# Mutating a nanobody against RsfS

The target is the ribosomal silencing factor RsfS from Chloroflexota.

Target sequence: MQNSTTFARHLVELVADKQAEDIVLLELAKVSVLADYFIMATANSERQIKAITDYAQAESAKDDRKALHVEGDTNSGWVLLDYGDVVLHVMSPTQRAYYRLEDLWRQAPMLLKIQ

Starting nanobody, numbered sequentially like the target: QVQLVESGGGPVEAGGSLRLSCAASGRSIGFYAFAWFRQAPGKEREFLSVLSWSSGRTSIADSVKGRFTMSRDPAKITVYLQMNGLKPEDTAVYYCAAVLLVLGPNSDEASSYDDWGQGTQVTVSS

Predicted structure:
């Protein structure tokens, strides 16, 4: 099993490979007990949300990383993949814009940002 | 948004135990973090514990560590606070609160939580 940092960066690569936009990797271990890393990514359609989340799960399983919980669905515009230490959020542009997450997490180190 | 209903409060003798329940309803519970707070008369709300629904990860405040434990039952869509070794200073109204996991960076602050139950009274007699 990959360590959490390596896995989080790998998940970023996987969602980027499926052309997710506005990808952000936040290190939460210093500001939250509920996860070590958040990854947020924007997908522009229900089909793309499905493609990203299916691909992330299939590829992470090859590294013995299976999501402990999957919440939401493509038609809601928000899917959460929770690996315990790393949480991946794939969101529609509407959901992503509503929450303005960079403003809320100012004290968490942003390790990566891919537009 | 979730609706929260606490139960299980009541009178209890010092040294006793009590389990509080918080029944949650709403869409997409798995996106939420849940917390227990308490408020004694004339005091500010005090953080006790937080749980991520999806992972089950929890944290407990130092003031009650070793005595209180937070857990959940996915089948009943309920979070619990198990309180052991109760003392008169534990007398308070106990509240369940919820916030989307993505929005709760300061999980120990009451202002971070968007949804609250009505509270359940716990009274510990000496």
């Amino acid at each position: 099993m990959q360590n959490s940092t390596t896995f989080a960066r790998h998940l970023v690569e996987l969602v980027a490979d499926k052309q997710a936009e506005d990808i952000v990797l936040l290190e939460l271990a210093k500001v939250s007990v509920l996860a070590d890393y958040f990854i947020m990514a924007t997908a522009n359609s229900e089909r793309q949300i499905k493609a990203i989340t299916d691909y992330a799960q299939a590829e992470s399983a090859k590294d013995d990383r299976k999501a402990l919980h999957v919440e939401g669905d493509t038609n809601s515009g928000w899917v959460l993949l929770d690996y315990g230490d790393v949480v991946l959020h794939v969101m529609s542009p509407t959901q992503r814009a509503y929450y303005r997450l960079e403003d809320l997490w100012r004290q968490a180190p942003m390790l990566l940002k891919i537009q | 948004q979730v609706q929260l209903v606490e139960s299980g409060g009541g009178p209890v003798e010092a040294g006793g135990s009590l389990r509080l329940s918080c029944a949650a309803s709403g869409r997409s519970i798995g996106f939420y973090a849940f917390a227990w707070f308490r408020q004694a008369p004339g005091k500010e709300r005090e953080f006790l514990s937080v749980l991520s629904w999806s992972s089950g990860r929890t944290s407990i405040a130092d003031s009650v560590k070793g005595r209180f434990t937070m857990s959940r039952d996915p089948a009943k869509i309920t979070v619990y606070l198990q309180m052991n070794g109760l003392k008169p200073e534990d007398t308070a109204v106990y509240y369940c609160a919820a916030v989307l996991l993505v929005l709760g960076p300061n999980s120990d602050e009451a202002s971070s939580y968007d949804d609250w139950g009505q509270g359940t009274q716990v009274t510990v007699s000496s």

Nothing here was measured: all structures and outcomes are computed predictions.

## 1. V102T

The binder's V102, in CDR3, packs against target F38, W78, H89 and L101, and its backbone hydrogen-bonds to target W105. The predicted interaction suffers badly with V102T. No reliable pose emerges. Threonine is about valine's size, so the likely problem in this parent is a hydroxyl placed among mostly nonpolar neighbors.

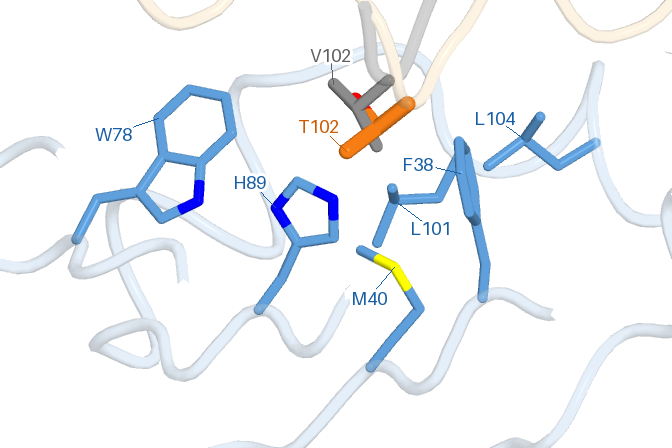
V102T near target F38, W78, H89 and L101, with the old side chain gray, the new one orange and target residues blue. Here and below, any dashes link polar atoms that lie close in one sampled model; some don't hold up in repeat predictions, and the text doesn't count them.

## 2. P105A

The binder's P105, in CDR3, rests on target W105. P105A improves modelled engagement and becomes the parent. Alanine keeps the same contact, so contacts do not explain the gain; removing proline's ring may let the loop settle better.

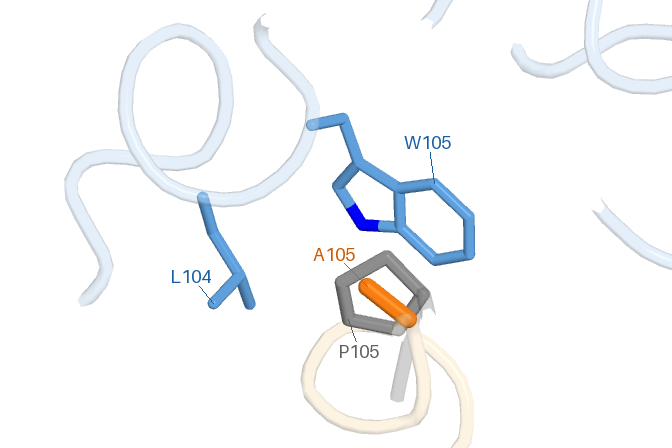
P105A beside target L104 and W105.

## 3. S28P and S52I

The binder's S28 (CDR1) touches target E71, and its S52 (CDR2) touches target L34. After S28P and S52I, the binder shows a predicted loss in affinity. Both contacts persist, leaving the cause unclear.

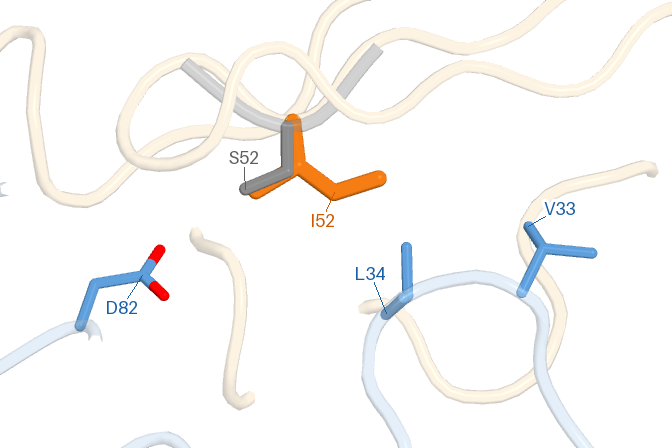
S52I near target V33, L34 and D82.

## 4. S52A and A105E

The binder's S52 and A105 lie against target L34 and W105, respectively. With S52A and A105E, computed affinity is lowered. Both contacts survive, and glutamate adds hydrogen bonds to the backbone of target W105, R106 and Q107. These may not repay the cost of desolvating a charge, or the lost serine hydroxyl may matter.

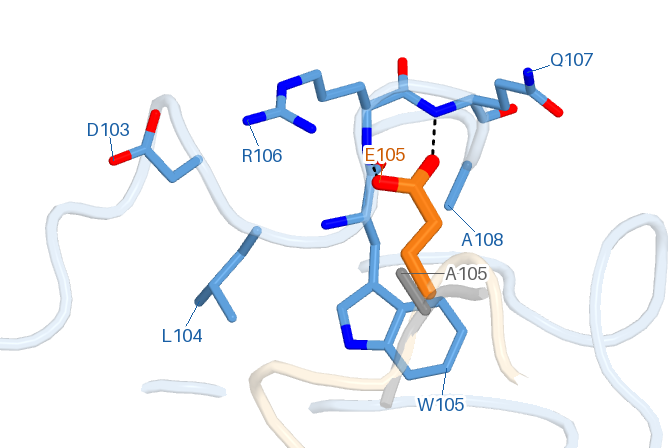
A105E near target W105, R106 and Q107.

## 5. A33V, V102T and G104A

The binder's A33 (CDR1) grazes target L34, and its G104 (CDR3) grazes target W105. Its V102 sits against target W78, H89 and L101. Together, A33V, V102T and G104A greatly strengthen predicted binding, and all are carried forward.

The new valine packs on target L34, while A104 lightly touches target L34 and W105. T102 keeps valine's contacts and adds a hydrogen bond to target H89. Elsewhere, binder S28 gains a hydrogen bond to target E71 and binder S55 loses one to target D82. Threonine alone fared badly in step 1, so its surroundings probably matter, but no single mutation can take the credit.

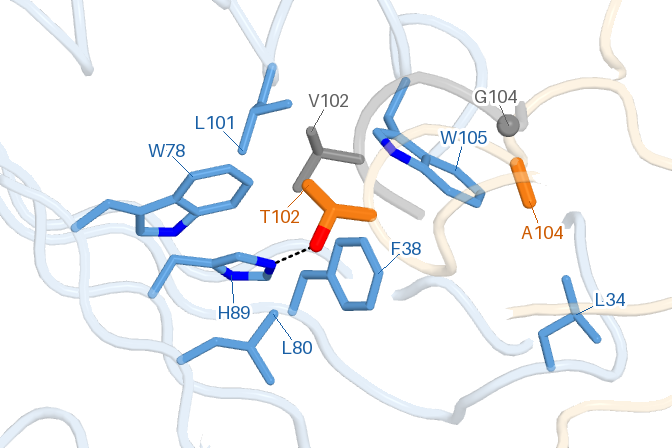
V102T and G104A near target L34, W78, H89 and W105.

## 6. F31L, S52T and R57G

The binder's F31 (CDR1) packs on target E71 and L80, and its S52 brushes target L34. Its R57 (CDR2) forms a salt bridge with target D36, hydrogen-bonds to the backbone of target V33, and touches target L34, A35 and D85. As a result of F31L, S52T and R57G, expected affinity falls sharply. The model finds no convincing pose. Losing arginine's many contacts is a plausible cause, though not an isolated one.

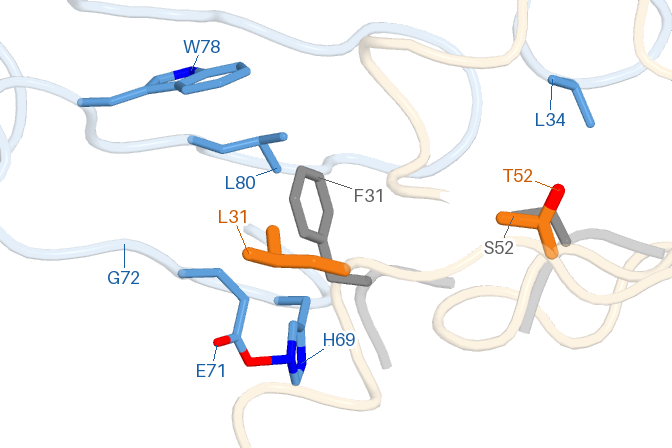
F31L and S52T near target L34, E71 and L80.

## 7. R57L, T58V and A105N

The binder's R57 grips the target's V33–D36 loop, its T58 (CDR2) skims target V33, and its A105 packs on target L104 and W105. The modelled interaction suffers greatly with R57L, T58V and A105N. Leucine hardly reaches target V33, and valine makes no lasting contact. Asparagine adds a hydrogen bond to the backbone of target L104, which probably cannot make up for the lost salt bridge.

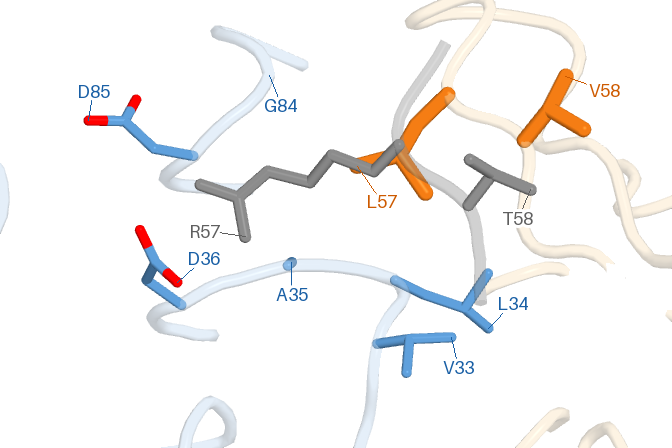
R57L and T58V near target V33, L34 and D36.

## 8. S52I

The binder's S52 now makes only glancing contact with target L34. S52I alone sharply reduces predicted engagement. Isoleucine does pack on target L34, so more contact is not necessarily better. Its branched bulk may disturb CDR2, or serine's hydroxyl may support that loop, which would also fit the earlier alanine variant.

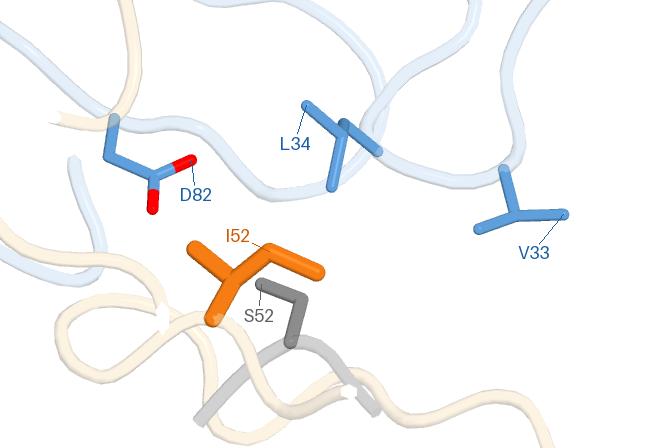
S52I beside target V33, L34 and D82.

## 9. G30L, S54H and T102F

The binder's G30 (CDR1) grazes target H69, its S54 (CDR2) hydrogen-bonds to target D82, and its T102 hydrogen-bonds to target H89. After G30L, S54H and T102F, the binder shows a large loss in computed affinity. No dependable pose remains. All three side chains grow, so crowding is a reasonable guess, particularly in the enclosed site around binder position 102.

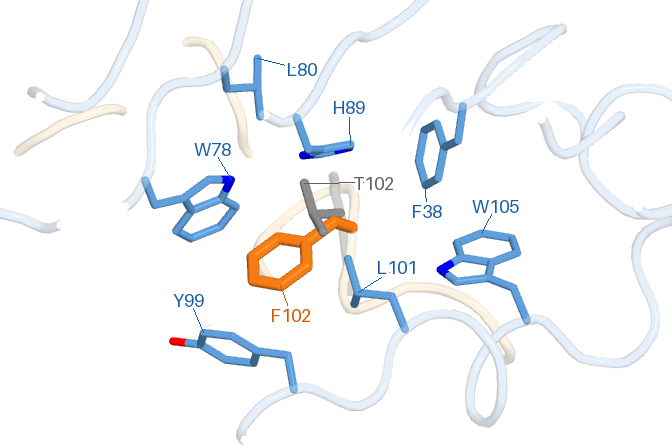
T102F among target F38, W78, H89 and L101.

## 10. V33I, S55L and S59N

The binder's V33 packs on target L34. In CDR2, its S55 touches target G84 and its S59 touches target V33. With V33I, S55L and S59N, predicted affinity is much lower. Each position keeps its partner, but binder R57 loses its packing on target L34 and A35. The larger residues may nudge the arginine aside.

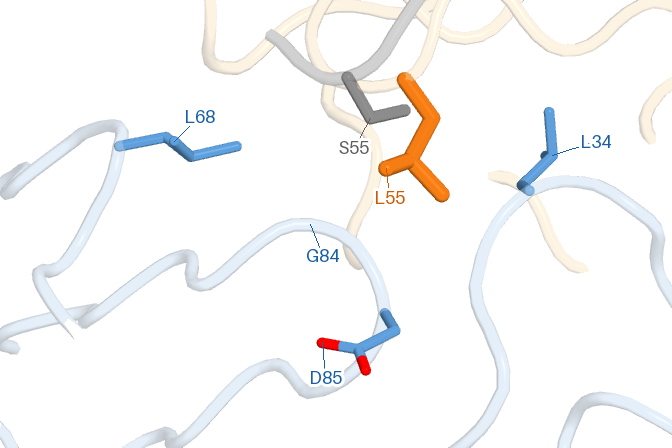
S55L near target G84 and D85.

## 11. V50M

The binder's V50, in CDR2, lightly touches target V33 and L34. V50M weakens modelled binding. Methionine packs on target L34, so contacts offer little explanation; a long, flexible chain may fit less well than compact valine.

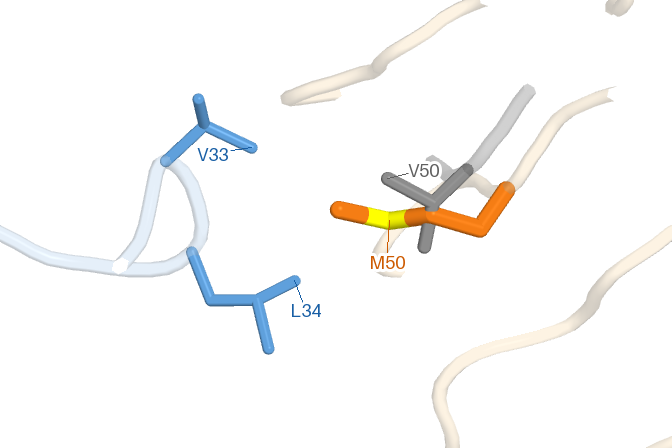
V50M beside target V33 and L34.

## 12. F31P and L103F

The binder's F31 packs on target E71 and L80, while its L103, in CDR3, rests on target L104. As a result of F31P and L103F, predicted affinity increases, and this variant becomes the parent.

Proline lies against target H69, E71 and D82 on the strands. Phenylalanine reaches target W78, Y99, L101 and L104, and binder L101 regains packing on target F38, although binder S28 loses its hydrogen bond. An aromatic ring plausibly suits this hydrophobic patch between strand and helix, but proline may contribute too.

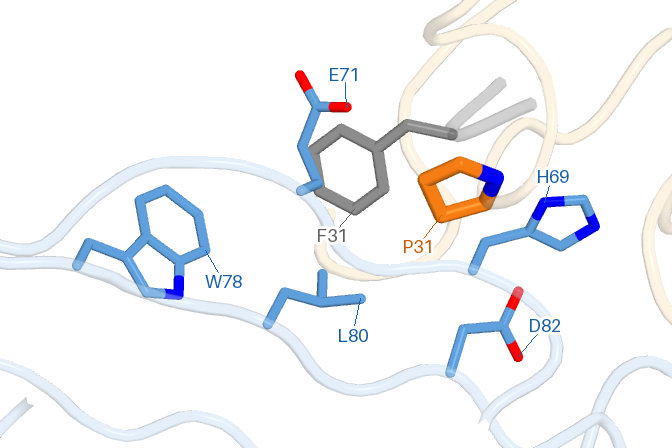
F31P near target H69, E71 and D82.

## 13. S54L, S55Y and T58V

The binder's S54 hydrogen-bonds to target D82, its S55 touches target G84, and its T58 brushes target V33. The computed interaction suffers severely with S54L, S55Y and T58V. Tyrosine spreads across target A35, D36, G84 and D85, hydrogen-bonding to D36, while valine still hardly touches the target. Leucine packs on target L68 and D82 but cannot replace serine's hydrogen bond. Covering that carboxylate with a nonpolar group is probably costly.

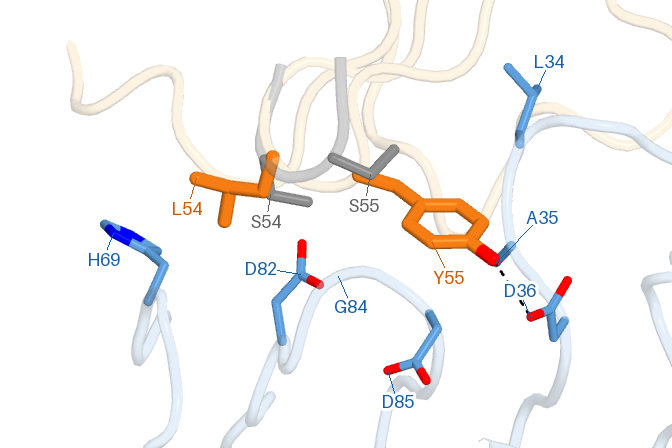
S54L and S55Y near target D36, D82, G84 and D85.

## 14. S28D

The binder's S28 now only grazes target E71. Predicted engagement with S28D is comparable to the parent's, and the parent is kept. Aspartate just brushes target H69, suggesting that this position is too peripheral for the added charge to matter much.

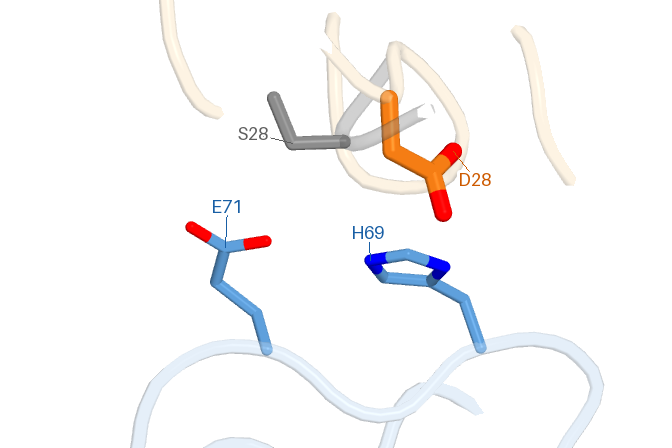
S28D near target H69 and E71.

## 15. R57Q and F103M

The binder's R57 pairs with target D36, and its F103 packs on target W78, Y99, L101 and L104. After R57Q and F103M, the binder shows a steep loss in expected affinity. Glutamine, shorter and uncharged, makes only faint contact with target V33. Methionine keeps only target Y99 and L104. Both ends of the interface lose contacts, and either could explain the drop.

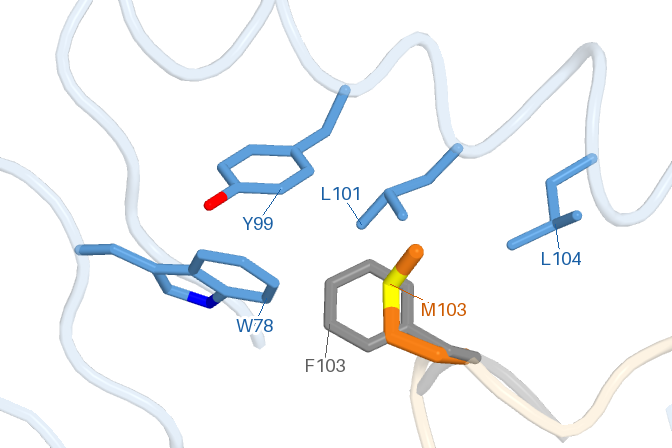
F103M near target W78, Y99, L101 and L104.

## 16. Y32F, T102V and A105G

The binder's Y32 (CDR1) has no stable target contact, its T102 hydrogen-bonds to target H89, and its A105 packs on target L104 and W105. With Y32F, T102V and A105G, modelled affinity is lowered. F32 stays off the target. Valine adds packing on target F38 but gives up the bond to H89, and glycine only skims target W105. The lost hydroxyl at 102 or methyl at 105 may be responsible.

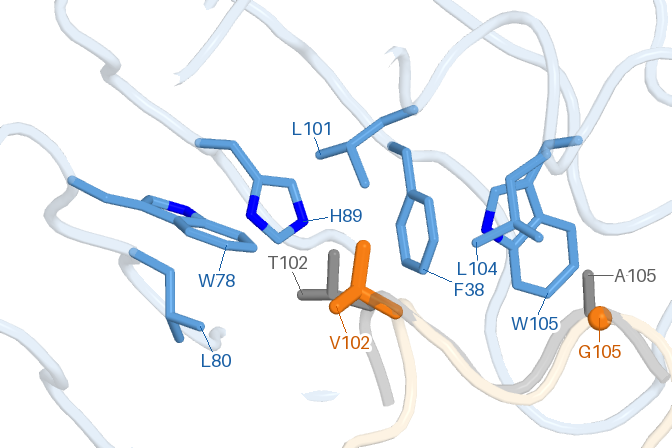
T102V and A105G near target F38, H89, L104 and W105.

## What the target wants

The best design comes from step 12 and carries F31P, A33V, V102T, L103F, G104A and P105A. Its modelled interface is confident, and it is predicted to bind far better than the start.

Final sequence: QVQLVESGGGPVEAGGSLRLSCAASGRSIGPYVFAWFRQAPGKEREFLSVLSWSSGRTSIADSVKGRFTMSRDPAKITVYLQMNGLKPEDTAVYYCAAVLLTFAANSDEASSYDDWGQGTQVTVSS

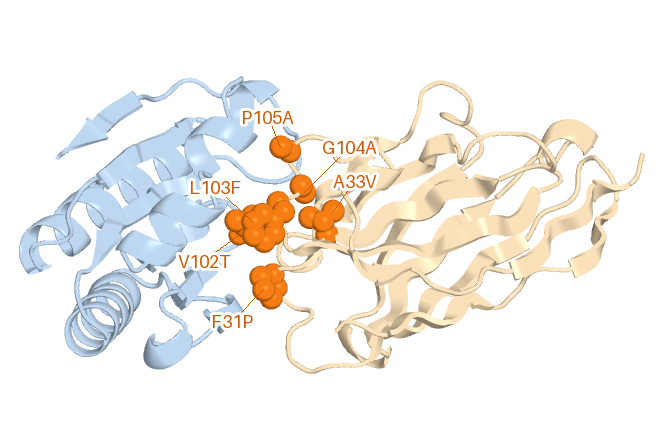
The final complex, with the target pale blue, the binder pale orange and the mutated side chains as orange spheres.

The predictions favor a largely hydrophobic CDR3 against the target's strands and helix. Binder L100 covers target W78 and L80, binder L101 covers target L34 and F38, and an aromatic ring at binder 103 spans target W78, Y99, L101 and L104. Binder 102 appears to need a small branched residue, with threonine reaching target H89 in the final setting but faring badly in the starting one. Alanine suits binder 105, against target L104 and W105.

On the other side, the predictions favor arginine at binder 57 for target D36, and serine at binder 54 for target D82. Every variant replacing either fares far worse, though always alongside other mutations. Compact valines at binder 33 and 50 meet target L34, and proline at binder 31 fits against target H69, E71 and D82.

Above all, the predictions argue against extra bulk in CDR2. Larger residues at binder 50 and 52 lose even on their own, despite packing more closely on the target.